Antibody variants against a glyoxalase-like domain-containing protein

The target, a glyoxalase-like domain-containing protein from flowering plants (Mesangiospermae), or possibly one domain of it: MHTNDSNIASQKVYSSMLSFTVPDMNSTVSKLMALGAELDGPIKYEIHGKVAALRCIDGHMLGLYEPA

The starting antibody Fv, with its heavy and light variable domains: VH: QVQLVQSGAEVKKPGASVKVSCKASGYTFTFDYANWVRQAPGQGLEWMGWIDPADGRTDYAQKVQGRVTMTADTSTSTAYMDLRSLRSDDTAVYYCARLRVDDDNVILDVWGQGTTVTVSS VL: DIVMTQTPLSLSVTPGQPASISCKSSQSPPPGVSKGLKYWYLQKPGQPPQLLIYEISKRASGVPDRFSGSGSGTDFTLKISRVEAEDVGIYYCMQALKLPTTFGQGTKVEIK

Structure prediction before any mutation:
């Protein structure tokens, strides 16, 4: 039974990423990269839509979701 | 009519500084990035960096990092590029250019007339 | 940095004949980023660069339809279907997918 380190692990979960729903992942990612953002891993293709994460030039993380 | 008008030609000695101005008209100055691009005699185009006039954020090409400062005065709609510690290989025509950002596009669409900077001993 | 390589570097064309300029980028766009922020500029003698083509194949406002762009991945082409005297100058490709923004070395187009 593991117990007392849950508070330390949950502090890392409190970090959040702003997420936006977008109509066109290709256009949005292209525009953000032109402004200096970098993809944090590949664009994920799922049955319900596309998901991406980008690291912006100021260091903030940005999440994108394109519904199917 | 969108227009970028730059300051006049400069002749400088090595080690000096130059500050080129770029006055914008015909659009909302704070909506678009001001870019600086230079061109040495007989050579191609070299991007130097940009500034977002809305908040003063800049990004500089590594080659000029540490020697360049880009600023913007929103009250006069004027961008400035200050290049320090000039060398002879900084001799070039310096252009400002607007990076227009809209829903679908990111485009360097309007360029200033250019400012010739000559660095000679 | 992404290196943009143009061919040819110089082109001498009889008026009314076609011209074609190729540009190759040193890096491919990420998967799913197919829009390709690739551009073509013309610098006429004594003038600043002017935009011809954006997003690989879209003509800028006021650009005649004899100019067309195409390409995918790392390979892009500008075509002029019938070269006119006003088309002389140096043509540059540019990429804006990754900072720093970079240009090809230029293609000088002349009338012979």
């Amino acid at each position: 039974m593991h117990t007392n380190d849950s508070n330390i692990a949950s502090q890392k979960v409190y970090s959040s990423m702003l997420s936006f729903t977008v109509p066109d992942m290709n256009s949005t990612v292209s525009k953000l990269m032109a402004l200096g953002a970098e993809l944090d891993g590949p664009i994920k293709y799922e049955i319900h839509g596309k998901v991406a994460a980008l690291r912006c030039i100021d260091g903030h993380m940005l999440g994108l979701y394109e519904p199917a | 009519q969108v227009q970028l008008v730059q300051s006049g030609a400069e002749v400088k000695k090595p080690g000096a500084s130059v500050k080129v101005s770029c006055k914008a008209s015909g659009y909302t100055f704070t909506f678009d990035y001001a870019n600086w691009v230079r061109q040495a005699p007989g050579q191609g185009l070299e991007w130097m960096g940009w500034i977002d006039p809305a908040d003063g954020r800049t990004d500089y090409a590594q080659k000029v990092q540490g020697r360049v400062t880009m600023t913007a005065d929103t009250s006069t709609s004027t961008a400035y590029m200050d290049l320090r510690s000039l060398r002879s290989d900084d001799t070039a025509v310096y252009y400002c250019a607007r990076l227009r950002v809209d829903d679908d596009n990111v485009i360097l669409d309007v360029w200033g007339q250019g400012t010739t900077v000559t660095v000679s001993s | 940095d992404i290196v943009m390589t143009q061919t040819p570097l110089s082109l001498s064309v009889t008026p009314g004949q076609p011209a074609s300029i190729s540009c190759k980028s040193s890096q491919s766009p990420p998967p799913g980023v197919s829009k390709g922020l690739k551009y073509w500029y013309l610098q006429k003698p004594g003038q600043p660069p002017q935009l011809l083509i954006y997003e690989i194949s879209k003509r800028a406002s006021g650009v005649p339809d004899r100019f067309s762009g195409s390409g995918s991945g790392t390979d892009f082409t500008l075509k002029i279907s019938r070269v006119e005297a006003e088309d002389v100058g140096i043509y540059y490709c540019m990429q804006a997918l990754k900072l720093p923004t970079t240009f090809g070395q230029g293609t000088k187009v002349e009338i012979k």

The site centred on the target's helical stretch from Asn26 to Leu35. The heavy chain covered Lys31, Ala34 and Leu35, while the light chain lay against Asn26, Ser27, Val29, Ser30 and Met33 and reached the loop residues Gly36 and Leu39. Numbering here is sequential along each chain and follows no antibody scheme. All structures and binding effects were predicted by computation, and none was measured.

1. The first mutant combined heavy-chain D52L and D104Y with light-chain V33I. Neither aspartate had a steady partner on the target, while the valine rested on target Val29 and Ser30. The mutant underperformed the starting design in silico and was set aside. It could not be placed reliably on the target, so no contacts were available to show which swap was responsible.

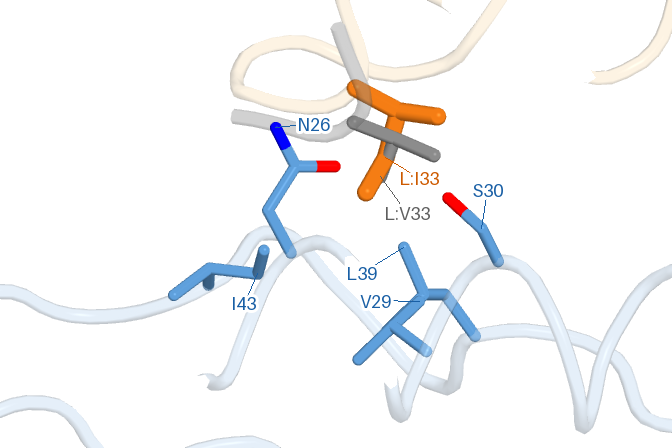
Light-chain V33I near target Val29, Ser30 and Ile43, with the old side chain in gray, the new one in orange and target residues in blue. Here and below, any dashes link polar atoms that lie close in one sampled model; the text follows the consensus of the predictions, so the two can differ.

2. Light-chain P30I replaced a CDR-L1 proline that lay against target Met33 and Leu39. The swap was predicted to be roughly neutral, and the starting design stayed. Isoleucine kept the Met33 contact but lost Leu39, which suggested some tolerance in how a nonpolar side chain covered this patch.

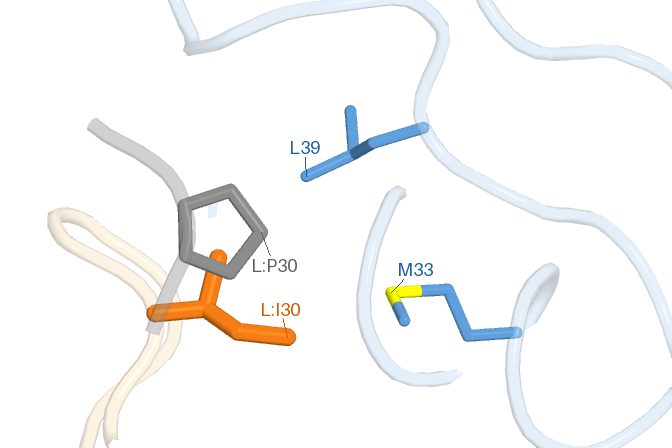
Light-chain P30I beside target Met33 and Leu39.

3. Heavy-chain D103G came with light-chain P31A and L97D. Asp103 had made a backbone hydrogen bond with target Lys31, Pro31 had grazed target Ile43, and Leu97 had leaned on target Met33. The modelled interaction got far weaker than that of the start, with no dependable pose. A carboxylate against methionine was a plausible cost, as was added flexibility in the loops, but the effects could not be separated.

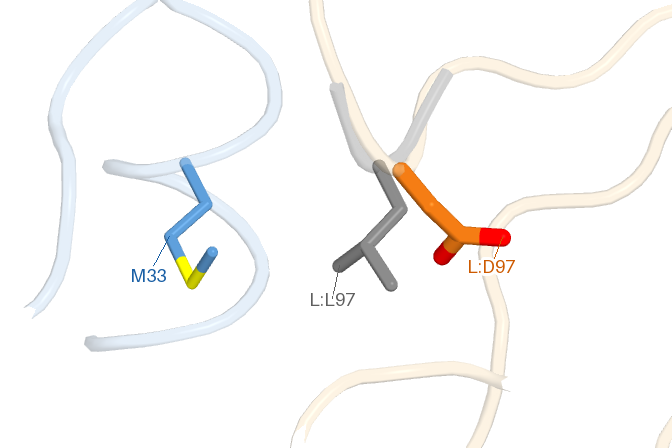
Light-chain L97D beside target Met33.

4. Heavy-chain F31E was combined with light-chain V33I and K38S. Only the valine had consistently touched the target, at Val29 and Ser30. This mutant outperformed the start in silico by a wide margin and became the best design so far, carrying all three swaps forward. Ile33 now spanned target Val29 and Ile43. Heavy-chain Trp50 gained target Ile57, and light-chain Leu99 gained target Ala34 and Leu35. Meanwhile, light-chain Lys35 lost its backbone hydrogen bond with target Asn26, and light-chain Leu37 left target Ser30. Broader hydrophobic packing may have driven the gain, but no single swap could be credited, and V33I had also been part of the poorer first mutant.

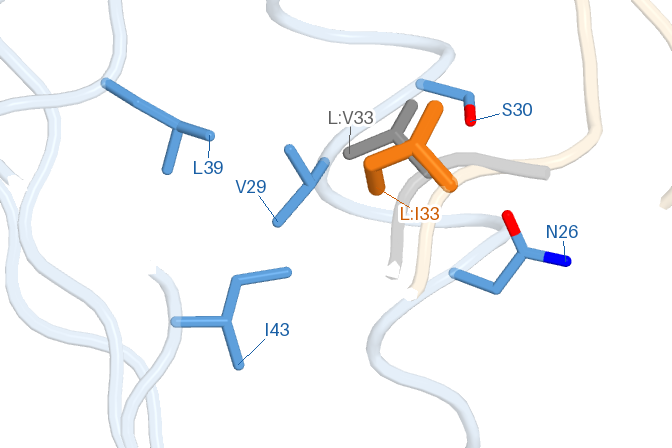
Light-chain V33I among target Asn26, Val29, Ser30, Leu39 and Ile43.

5. Light-chain I33V, S34P and K35Y changed consecutive CDR-L1 residues. On the target, the isoleucine had touched Val29 and Ile43, the serine had hydrogen-bonded to Asn26, and the lysine had run along Asn26, Ser27 and Ser30. The mutant was expected to be a much weaker binder than the best design so far. Its placement was uncertain. Proline lacks both a hydroxyl and an amide hydrogen, so disrupted bonding to Asn26 was one possible cause.

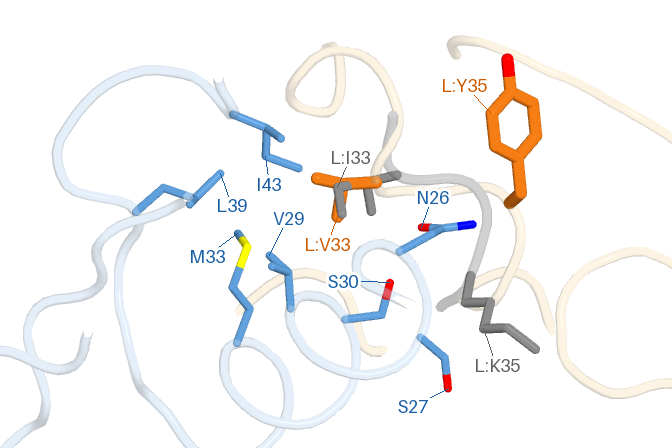
Light-chain I33V and K35Y near target Asn26, Ser27, Val29, Ser30 and Ile43.

6. Light-chain K35H alone replaced the lysine lying along target Asn26, Ser27 and Ser30. The swap was predicted to be deleterious. Histidine retained Asn26 and Ser30 but missed Ser27, perhaps because a ring followed this polar surface less well than a long, flexible chain.

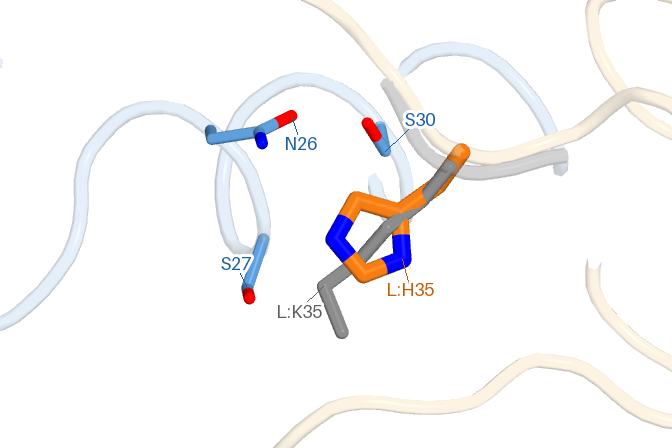
Light-chain K35H with target Asn26, Ser27 and Ser30.

7. Heavy-chain Y33R exchanged the CDR-H1 tyrosine that sat on target Leu35. The modelled interaction became much weaker, and no convincing complex emerged. A charged, flexible arginine was probably a poor substitute for an aromatic face against leucine.

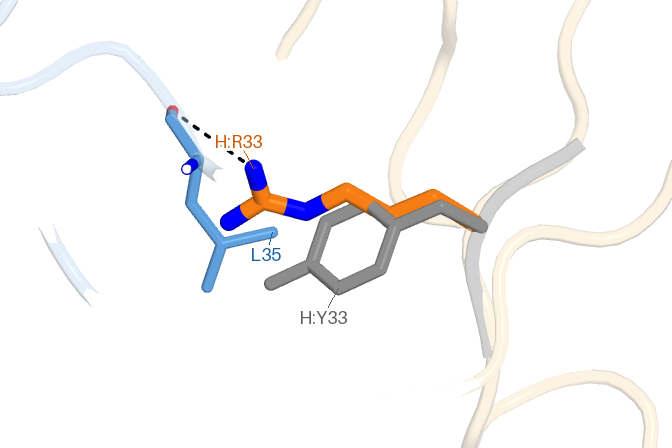
Heavy-chain Y33R next to target Leu35.

8. Heavy-chain Y33F was joined by light-chain I33W and L99R. The tyrosine had contacted target Leu35, the isoleucine Val29 and Ile43, and the leucine Ala34, Leu35 and Gly36. In silico, the mutant greatly underperformed the best design so far. Without a trustworthy pose the cause stayed open, although tryptophan's bulk and arginine's charge both seemed ill suited to these nonpolar contacts.

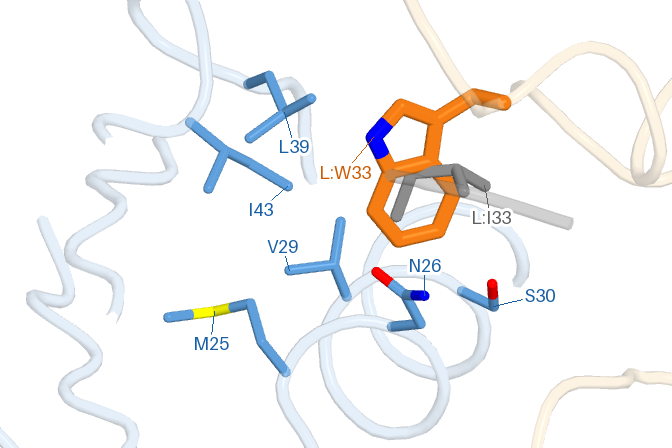
Light-chain I33W near target Met25, Val29, Leu39 and Ile43.

9. Heavy-chain N105Y changed a CDR-H3 asparagine with no persistent target contact. The swap was predicted to be beneficial, and this mutant became the best design so far. Tyr105 had no steady contact either, but heavy-chain Tyr33 and Asp52 now packed against target His2. The effect was presumably indirect, and the contacts did not show how it arose.

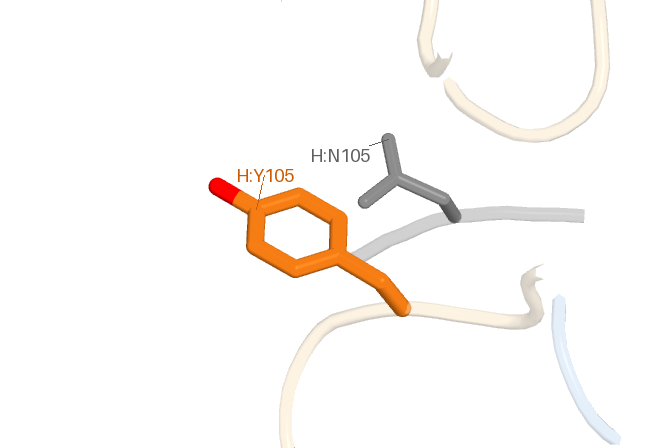
Heavy-chain N105Y, with no target residue near enough to be drawn.

10. Heavy-chain Y33S replaced a tyrosine that by now hydrogen-bonded to the backbone of target Met1 and His2 and rested against His2 and Leu35. The mutant was expected to be a far weaker binder than the best design so far. Serine made no lasting contact, and heavy-chain Asp52 lost its packing against His2. The side chain was probably too short to bridge the target's helix and N-terminus.

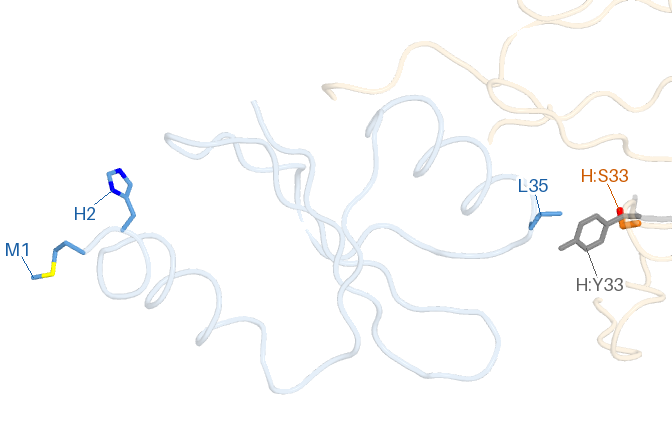
Heavy-chain Y33S with target Met1, His2 and Leu35.

11. Heavy-chain Y33N altered the same tyrosine, with its contacts to target Met1, His2 and Leu35. The modelled interaction got weaker. Asparagine only brushed Leu35, and heavy-chain Asp52 again stopped packing against His2. That remaining touch may explain why the penalty was smaller than with serine, but neither small polar residue replaced the ring.

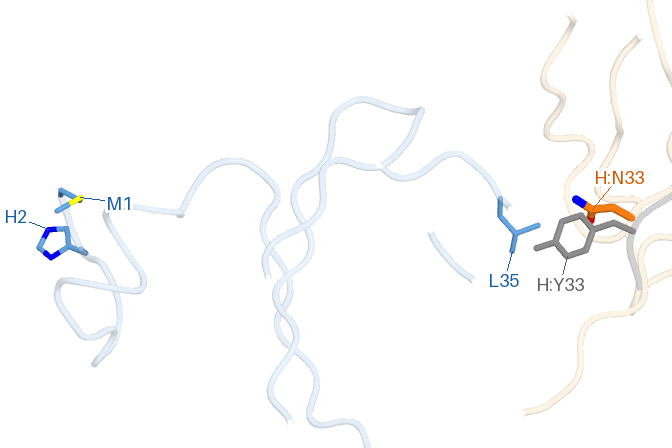
Heavy-chain Y33N with target Met1, His2 and Leu35.

12. Heavy-chain D52N and V106P were made alongside light-chain K98R. Asp52 had hydrogen-bonded to and packed against target His2, Val106 had covered target Lys31 and Ala34, and Lys98 had just reached target Met33. The combination was predicted to be strongly deleterious. Pro106 kept the valine's partners and Arg98 settled on Met33, but Asn52 had no steady contact. Elsewhere in the heavy chain, Tyr33 lost its packing with His2 and Trp50 with target Ile57. In CDR-H3, a backbone bond to Lys31 shifted from Asp102 to Val101, while Asp104 and Tyr105 gained target Ser27 and Ser30, respectively. These additions apparently failed to offset the losses.

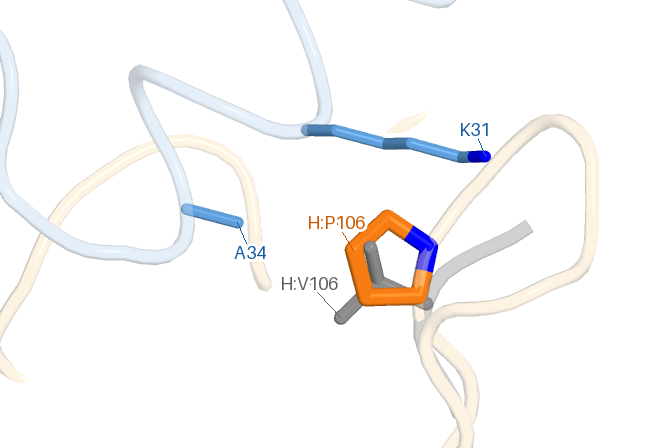
Heavy-chain V106P beside target Lys31 and Ala34.

13. Heavy-chain E31F and light-chain I33V restored two starting residues, accompanied by light-chain K98N. Glu31 had formed a backbone hydrogen bond with target His2, Ile33 had contacted target Val29 and Ile43, and Lys98 had skimmed target Met33. The mutant underperformed heavily in silico and gave no reliable pose. This fitted a role for Glu31, Ile33 or both, though K98N could also have contributed.

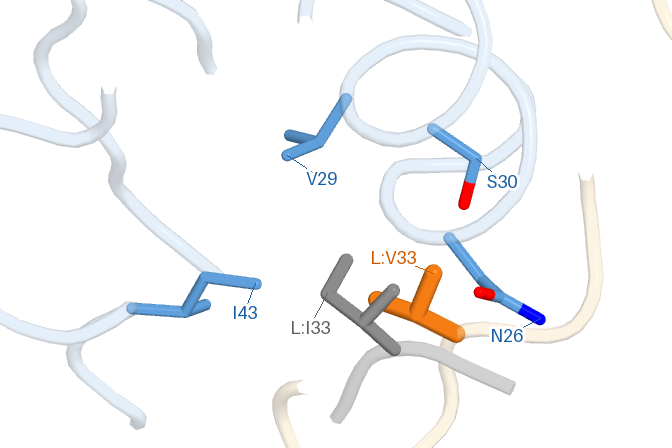
Light-chain I33V, laid onto the earlier design's pose, near target Val29, Ser30 and Ile43.

14. Light-chain S34Q lengthened the serine that held target Asn26 through backbone and side-chain hydrogen bonds. A much weaker binder was expected from this swap. Glutamine kept only the backbone bond, and heavy-chain Asp52 lost its packing against target His2. Serine's short reach probably placed its hydroxyl where the longer amide could not bond.

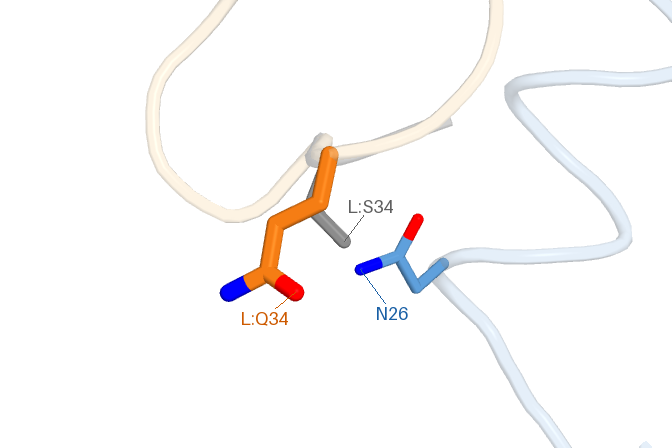
Light-chain S34Q next to target Asn26.

15. Heavy-chain R57P and D103R came with light-chain L97I. Arg57 had lain against target Met1, Asp103 had shared a backbone hydrogen bond with target Lys31, and Leu97 had covered target Met33. Together they were predicted to be deleterious. Arg103 preserved the backbone bond, but Pro57 lost Met1, and Ile97 only grazed Met33 and Ala34. Heavy-chain Tyr33 and Asp52 stopped packing against target His2, although light-chain Ile33 gained target Asn26 and Ser30. Looser packing at the N-terminus and Met33 may have outweighed that gain.

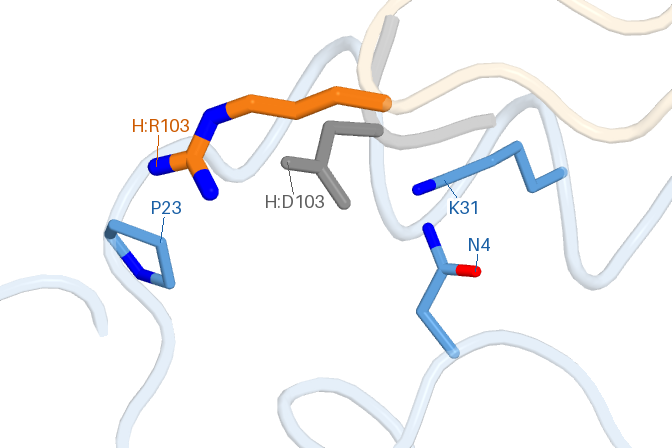
Heavy-chain D103R near target Asn4, Pro23 and Lys31.

16. Heavy-chain Y33F and D52R were combined with light-chain K35Y. The tyrosine had engaged target Met1, His2 and Leu35, while the aspartate had bonded to target His2 and the lysine to target Ser27. The modelled interaction grew far weaker, and the binding geometry was unresolved. Each swap removed or altered a hydrogen-bonding group, so any of them might have contributed.

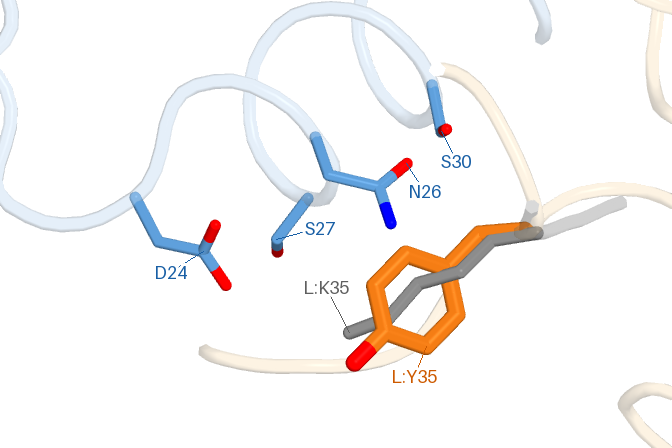
Light-chain K35Y among target Asp24, Asn26, Ser27 and Ser30.

The best design overall was mutant 9, carrying heavy-chain F31E and N105Y with light-chain V33I and K38S. It was expected to be a far stronger binder than the start, with moderate confidence in its modelled interface.

Its sequence: VH: QVQLVQSGAEVKKPGASVKVSCKASGYTFTEDYANWVRQAPGQGLEWMGWIDPADGRTDYAQKVQGRVTMTADTSTSTAYMDLRSLRSDDTAVYYCARLRVDDDYVILDVWGQGTTVTVSS VL: DIVMTQTPLSLSVTPGQPASISCKSSQSPPPGISKGLSYWYLQKPGQPPQLLIYEISKRASGVPDRFSGSGSGTDFTLKISRVEAEDVGIYYCMQALKLPTTFGQGTKVEIK

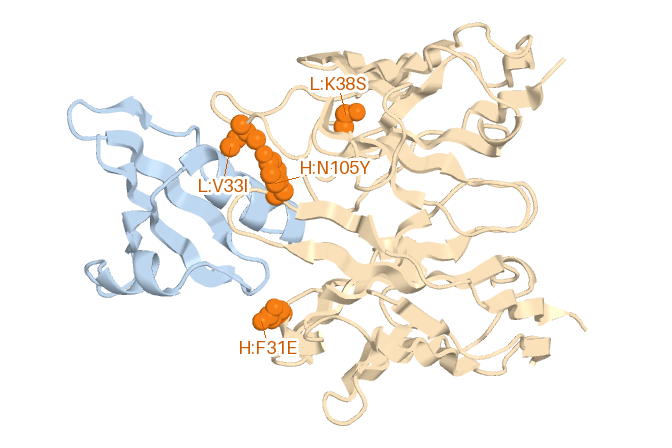
The final complex, with the target in pale blue, the binder in pale orange and side chains that differ from the start as orange spheres.

The predictions favored a binder that covered the helix's nonpolar residues while hydrogen-bonding to its polar end and to the target's N-terminus. On the heavy chain, this meant tyrosine at position 33 bridging target Leu35 and His2, with Asp52 also engaging His2 and Trp50 covering target Leu35 and Ile57. CDR-H3 held target Lys31 through backbone bonds and valine packing. On the light chain, the predictions favored a small serine at 34 for target Asn26 and a flexible lysine at 35 for target Ser27. Aliphatic light-chain Ile33, Leu97 and Leu99 covered the nonpolar surface around target Val29, Met33 and Leu35, though their support came only from combined swaps, and light-chain position 30 accepted proline or isoleucine. Heavy-chain Tyr105 was favored despite lacking a steady contact.

The clearest things to avoid, by these predictions, were small polar residues or arginine at heavy-chain 33, glutamine at light-chain 34 and histidine at light-chain 35. More tentatively, the combined swaps argued against placing charge or extra bulk on the nonpolar patches, and against changes that loosened the hold on target His2.